Edit-by-edit notes on a minibinder for a barstar domain-containing protein

The target is the barstar (barnase inhibitor) domain-containing protein from Thermoplasmata; the sequence used may be one domain of it.

Target sequence: MERIPLVYISEGMIVDDEGRVIEDWKKRMGRFGEIYIIDIDGVERNEPNLDLYQRIYRKKWIDSFPRCFEDVMDLVISGADKVVIRRSFDGMDRVFREVDVELYLSISDETEIGMHNWSGYILFIEDKSLKIPEDLDNIYIVARHKDFIDLDMLDDRVKGIIYPLWEMEP

Starting binder sequence: MKKHFLLSLLEYLINAPRVKYEYMVNFFEVYIEIYGKDLPKEATILYKVILEIGEKKGEDELIKKLKEIYESYKKANN

Co-folded model of the target and the binder:
Amino acid sequence: MERIPLVYISEGMIVDDEGRVIEDWKKRMGRFGEIYIIDIDGVERNEPNLDLYQRIYRKKWIDSFPRCFEDVMDLVISGADKVVIRRSFDGMDRVFREVDVELYLSISDETEIGMHNWSGYILFIEDKSLKIPEDLDNIYIVARHKDFIDLDMLDDRVKGIIYPLWEMEP
Amino acid sequence: MKKHFLLSLLEYLINAPRVKYEYMVNFFEVYIEIYGKDLPKEATILYKVILEIGEKKGEDELIKKLKEIYESYKKANN
Repeated sequence: MERIPLVYISEGMIVDDEGRVIEDWKKRMGRFGEIYIIDIDGVERNEPNLDLYQRIYRKKWIDSFPRCFEDVMDLVISGADKVVIRRSFDGMDRVFREVDVELYLSISDETEIGMHNWSGYILFIEDKSLKIPEDLDNIYIVARHKDFIDLDMLDDRVKGIIYPLWEMEP
Repeated sequence: MKKHFLLSLLEYLINAPRVKYEYMVNFFEVYIEIYGKDLPKEATILYKVILEIGEKKGEDELIKKLKEIYESYKKANN
């Protein structure tokens, strides 16, 4: 079971859930090799922090709400190792043909499970009531608080859990 | 939650020349997915306004209403 730290980016800075800059995020990362980034500037304004990604020397999951093929290409060129797609868009077929990066679908409900060969799936949870679709594998659980994750309810289809860097223990 | 994040979102929505009703709904649905229970009450109210006006009165009236809300919210936060 992988544990992956979650951070936000807002106004070009790595921040916690209250928007406070995490100045020592590198020290807090310690031995964690991967980081999951929700880029609020991308989500809200389609202005992902492409230059900042290049300066984060870890494997990066970028969750920035890309809306078109060009948005995905920008992320890949800027060093995203794994790209999270929240909503399919016209041109998704082209992404799968032309982009050589892991693509994860963030599931909002089961009707959005696409016809594409996704690398895996992201499931956001807000409490310990977890429902994993039976036909899916390679699932990563994202929680805004560690306490939403019930380890006893996870099965081997869940490959990792993603929760805030400031709630991680070495 | 950042100070004035709703103000920034409203400013984007009312000034984006190609933002359509469907995109506004998608923005808010993703926004709700990210923030969950931490979402401010004002954001929930705004989402309901967008759904109601966009469905019943169309995009032009929605944009007009969003501008009114933006100006009112901007005054309240000055």

Every structure and every effect described here was computed; nothing was measured at the bench.

1. The first mutant carried aspartate in place of Glu29, on the binder's helix 2. Predicted affinity showed no real change, so the incumbent stayed. The starting design had no confidently modelled placement on the target, so there were no old contacts to compare. Asp29 came only lightly near the target's Arg87, a loop residue. Both side chains are acidic, which may be why the swap was neutral.

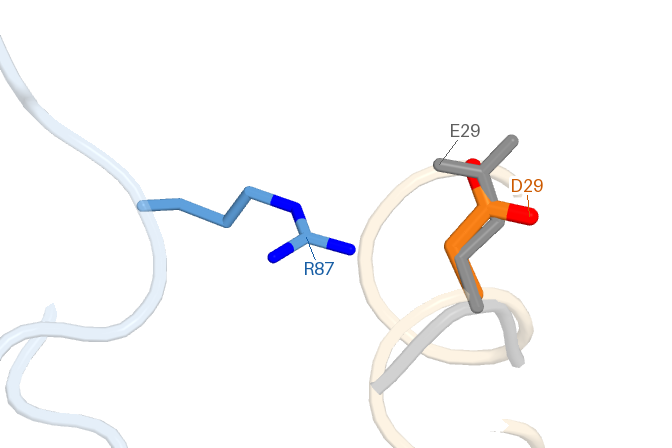
Close-up of aspartate in place of Glu29, with the old side chain gray, the new one orange and the target's Arg87 blue. Here and below, any dashes link polar atoms that lie close in one sampled model; the text goes by what most predictions agree on, which may be fewer bonds.

2. The next mutant combined two edits, glutamate in place of Tyr12 on helix 1 and aspartate in place of Tyr35 on helix 2. Together they were predicted to destabilize the complex, and the incumbent was kept. Neither version gave a trustworthy placement, so no contact explains the drop. Both edits exchanged an aromatic ring for an acid, and the pair cannot be split into separate effects.

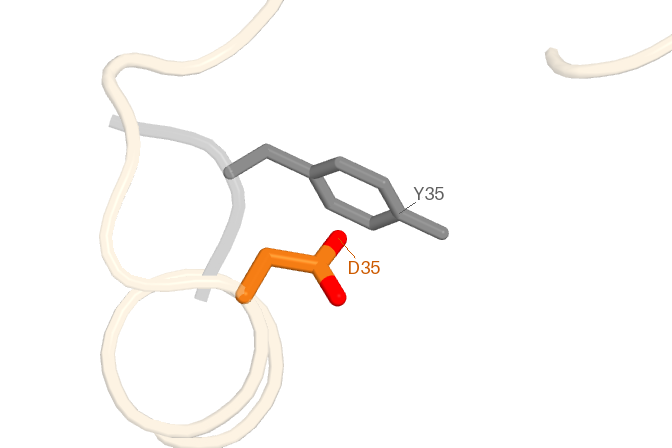
Close-up of aspartate in place of Tyr35, with the old binder laid onto the new pose and no target residue close enough to draw.

3. This mutant had asparagine in place of Glu33, on helix 2. The predicted effect was negative, and the edit was dropped. The models were again too uncertain to show what either side chain did at the interface. What is certain is the chemistry: asparagine is polar but has no charge, so the binder lost one negative charge here.

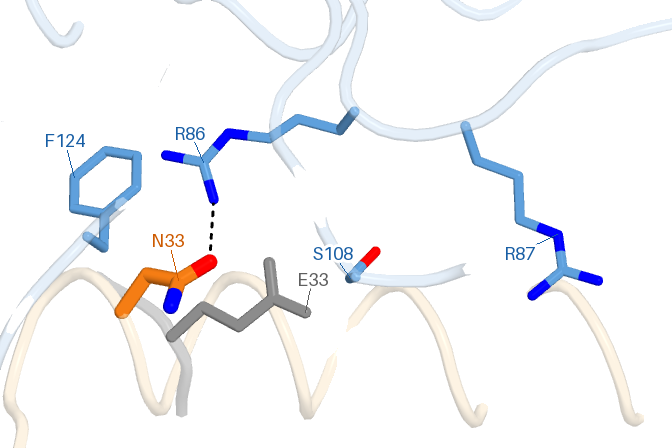
Close-up of asparagine in place of Glu33, with the target's Arg86, Arg87, Ser108 and Phe124.

4. Here the edit was histidine in place of Lys37, in the loop after helix 2. Predicted affinity fell, and the incumbent stood. No reliable contact was seen for the lysine or the histidine, so the cause remains open.

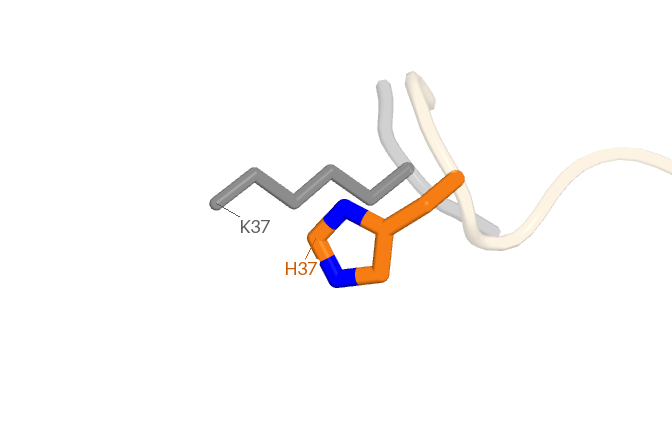
Close-up of histidine in place of Lys37, with the old binder laid onto the new pose and no target residue close enough to draw.

5. The same loop position was edited again, with glutamine in place of Lys37. This was predicted to be tolerated, with no gain to justify carrying it forward. Gln37 made slight contact with the target's Arg144. An uncharged polar side chain seems acceptable here, though the evidence is thin.

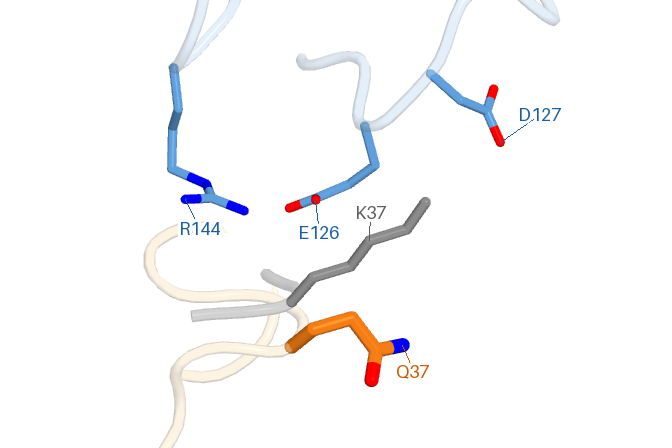
Close-up of glutamine in place of Lys37, with the target's Glu126, Asp127 and Arg144.

6. One residue further along the loop, this mutant had serine in place of Asp38. Predicted affinity held level, and the incumbent was retained. Neither residue had a dependable position against the target, so the result says little about what an acid does at this site once the binder is well placed.

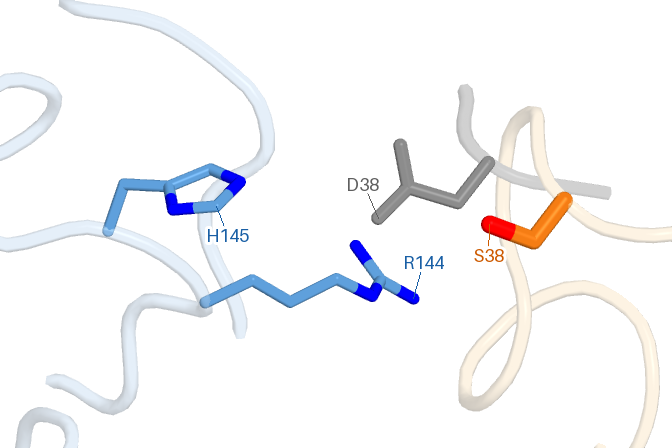
Close-up of serine in place of Asp38, with the target's Arg144 and His145.

7. The edit in this mutant was leucine in place of Tyr31, on helix 2. It was predicted to stabilize the complex by a large margin and became the new incumbent. The tyrosine had no confident placement; Leu31 lay at the edge of Val43 and Glu44 on a target helix. A smaller, wholly nonpolar side chain may suit the neighborhood of Val43 better, although so light a contact hardly accounts for so large a gain.

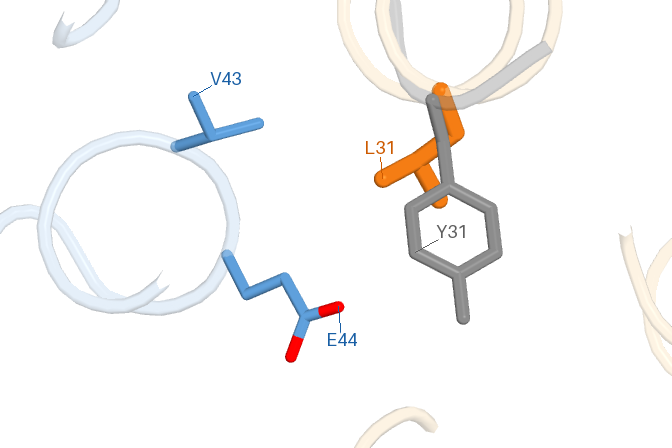
Close-up of leucine in place of Tyr31, with the target's Val43 and Glu44.

8. On helix 1, this mutant had isoleucine in place of Leu9. Predicted affinity rose, and the edit was carried forward. Neither side chain held a lasting contact with the target, so the interface does not explain the gain. The two residues are equally nonpolar and differ only in shape.

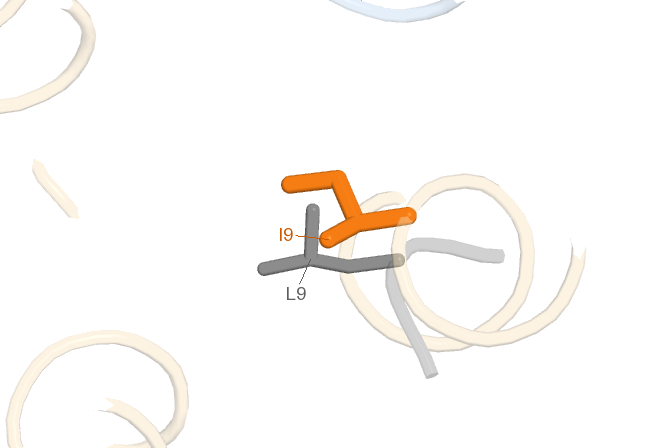
Close-up of isoleucine in place of Leu9, with no target residue close enough to draw.

9. This mutant had aspartate in place of Asn26, on helix 2. The predicted effect was negative, and the incumbent was kept. That is surprising at first sight. Asn26 had rested against the target's Arg87, while Asp26 formed a salt bridge with Arg87, hydrogen bonds with Ser88 and the backbone of Arg87 and Ser88, and contact with Phe65. Elsewhere, however, Val30 lost its contacts with Phe65 and Arg87, and Tyr12 lost Arg45. Those losses may have outweighed the new polar bonds.

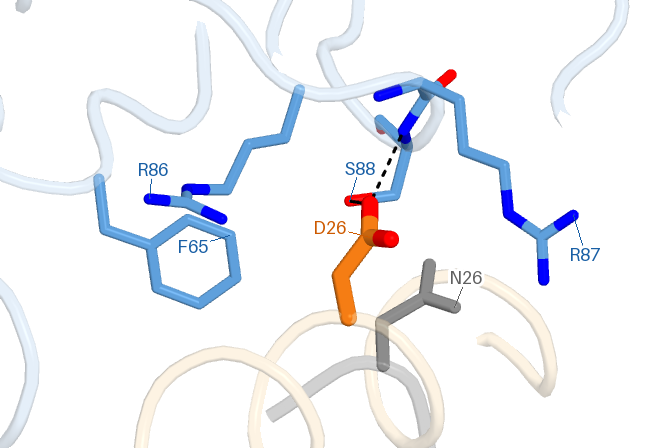
Close-up of aspartate in place of Asn26, with the target's Phe65, Arg86, Arg87 and Ser88.

10. Two edits came together here, arginine in place of Phe5 on helix 1 and isoleucine in place of Phe27 on helix 2. The pair was predicted to be advantageous and became the incumbent. Phe5 had lain against Glu44; Arg5 formed a salt bridge with it, a natural match of opposite charges. Phe27 had covered Glu44 and Phe65, whereas Ile27 made only light contact around Val43, Glu44, Phe65 and Arg67. Glu29 also gained a salt bridge with Arg87, while Tyr12 and Tyr35 lost hydrogen bonds to Arg67 and Glu44. The new charge pair is the likelier source of the gain, but the edits were never separated.

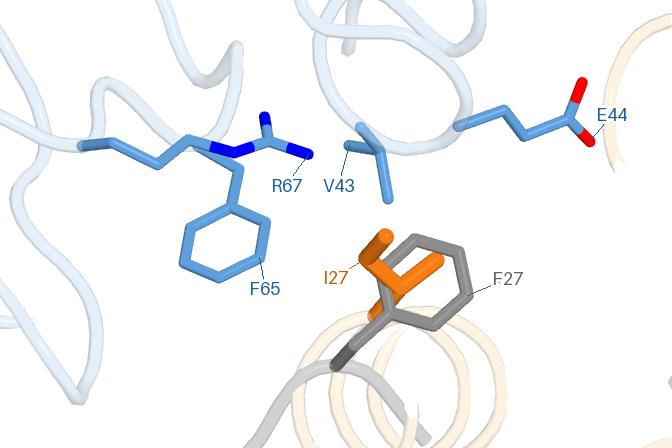
Close-up of isoleucine in place of Phe27, with the target's Val43, Glu44, Phe65 and Arg67.

11. This mutant paired isoleucine in place of Val30 with valine in place of Tyr35, both on helix 2. Predicted affinity decreased, and neither edit was kept. Ile30 held the same neighbors as Val30: Val43, Phe65 and Arg86. Tyr35 had packed against Ile40 and bonded through its backbone to Arg144; Val35 kept only a faint contact with Arg144. Asp38 also lost its salt bridge with Arg144. The smaller side chain at 35 is the likelier culprit, though the pairing leaves that unproven.

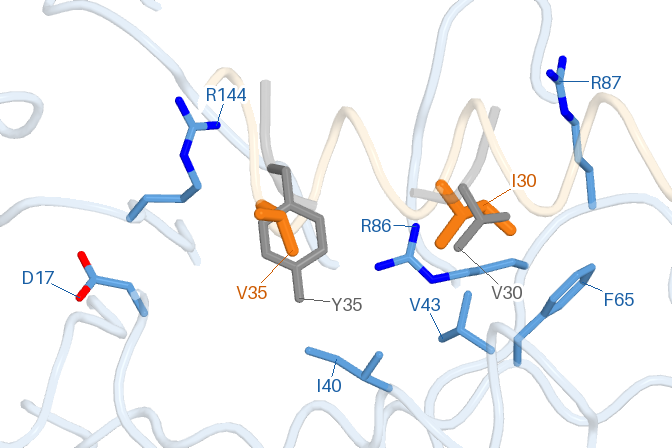
Close-up of isoleucine in place of Val30 and valine in place of Tyr35, with the target's Asp17, Ile40, Val43, Phe65, Arg86, Arg87 and Arg144.

12. Again there were two edits on helix 2, arginine in place of Val30 and glycine in place of Glu33. Together they were predicted to be severely damaging, and the incumbent remained. Val30 had sat against Val43, Phe65 and Arg86, and Glu33 had formed salt bridges with Arg86 and Arg87. The mutant had no confidently modelled placement at all. Adding a positive charge and removing a negative one beside two target arginines probably hurt, but the two shares cannot be told apart.

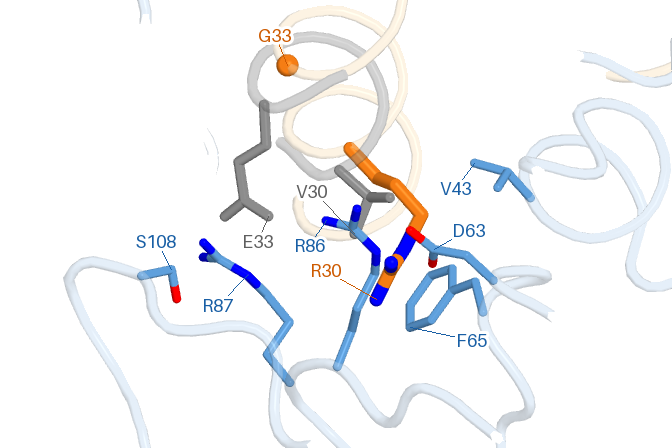
Close-up of arginine in place of Val30 and glycine in place of Glu33, laid onto the earlier design's pose, with the target's Val43, Asp63, Phe65, Arg86, Arg87 and Ser108.

13. Aspartate in place of Asn26 was tried again, now on the improved incumbent. This time predicted affinity was essentially flat, and the edit was not adopted. Asn26 had touched Arg87 and hydrogen-bonded to Ser88; Asp26 kept the Ser88 bond but exchanged Arg87 for Phe65. One contact replaced another, which fits a neutral result and shows that an edit's effect can depend on its background.

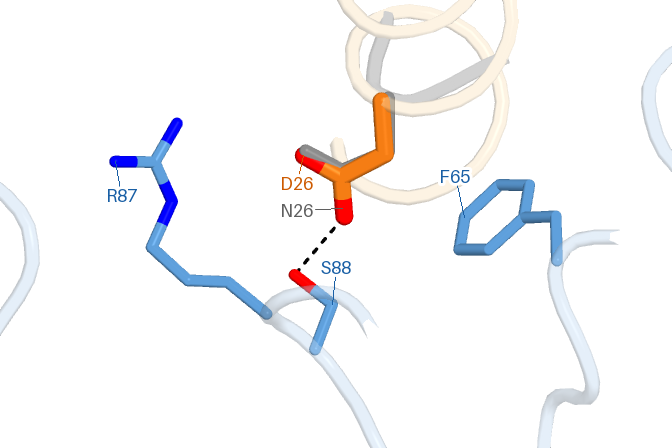
Close-up of aspartate in place of Asn26 on the later incumbent, with the target's Phe65, Arg87 and Ser88.

14. Near the start of helix 2, this mutant had aspartate in place of Tyr23. It was predicted to stabilize the complex and became the incumbent. Tyr23 had packed against the target's Arg67, while Asp23 made no lasting contact, and Asn26 lost its hydrogen bond to Ser88. The contacts therefore point the other way from the outcome, and the gain is unexplained.

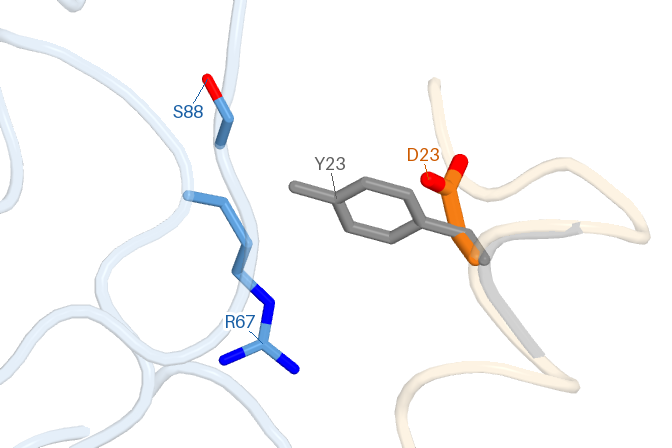
Close-up of aspartate in place of Tyr23, with the target's Arg67 and Ser88.

15. The edit here was proline in place of Glu33. It was predicted to be highly damaging, and the incumbent was kept. Glu33 had formed salt bridges with Arg86 and Arg87 and a hydrogen bond with Ser108; Pro33 only grazed Arg86, Phe124, Glu126 and Arg144. Ile34 and Tyr35 also lost their packing on Ile40. Proline has no charge to offer the two arginines, which probably accounts for part of the loss.

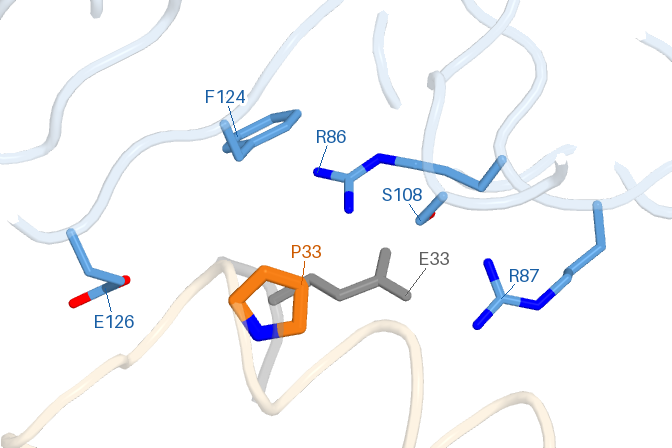
Close-up of proline in place of Glu33, with the target's Arg86, Arg87, Ser108, Phe124 and Glu126.

16. This mutant had glutamine in place of Glu29. Predicted affinity stayed about where it was, and the incumbent was not replaced. Glu29 had a salt bridge with Arg87; uncharged Gln29 kept only marginal contact with it. That charge pair therefore appears to add little in the prediction.

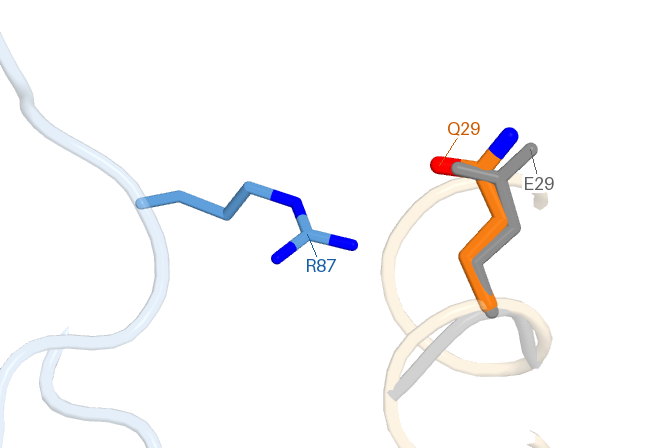
Close-up of glutamine in place of Glu29, with the target's Arg87.

The overall best was the mutant with aspartate at position 23, which also carried Arg5, Ile9, Ile27 and Leu31. It was predicted to be far better than the start, with a confidently modelled interface.

Final binder sequence: MKKHRLLSILEYLINAPRVKYEDMVNIFEVLIEIYGKDLPKEATILYKVILEIGEKKGEDELIKKLKEIYESYKKANN

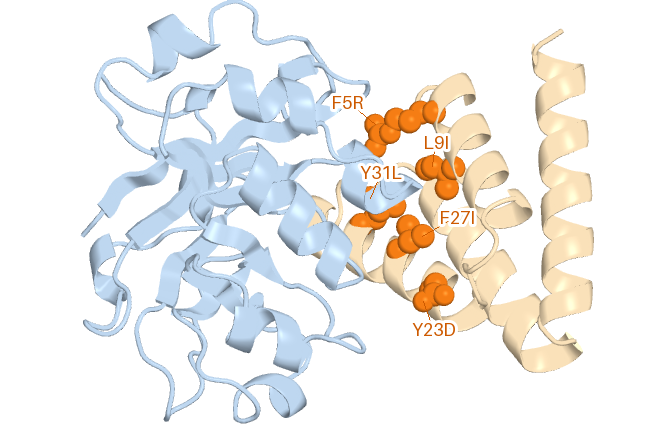
The whole final complex, with the target pale blue, the binder pale orange and the side chains that differ from the start shown as orange spheres.

What the predictions favor is a binder whose helix 2 places an acid against the target's Arg86 and Arg87 and nonpolar side chains beside it. Glu33 is the clearest case: asparagine and proline there were both predicted to be harmful, as was glycine when paired with another edit. Val30, Leu31 and Ile34 cover the patch around Ile38, Ile40, Val43 and Phe65, where nonpolar side chains fit; a positive charge at 30 is best avoided, though it was tested only alongside the glycine. Position 35 seems to want its tyrosine, since both replacements came in losing pairs. On helix 1, an arginine at position 5 suits Glu44, with the caveat that it arrived together with Ile27.

Other positions look more forgiving. Glu29 accepted both aspartate and glutamine, and Asn26 gained nothing from becoming an acid. At position 37, glutamine was tolerated but histidine was not. Asp38 pairs with Arg144 in the final model, yet its only replacement was tried before the binder had a reliable placement, so its worth is unsettled. The gains from Ile9 and Asp23 are best treated as useful predictions without a known cause.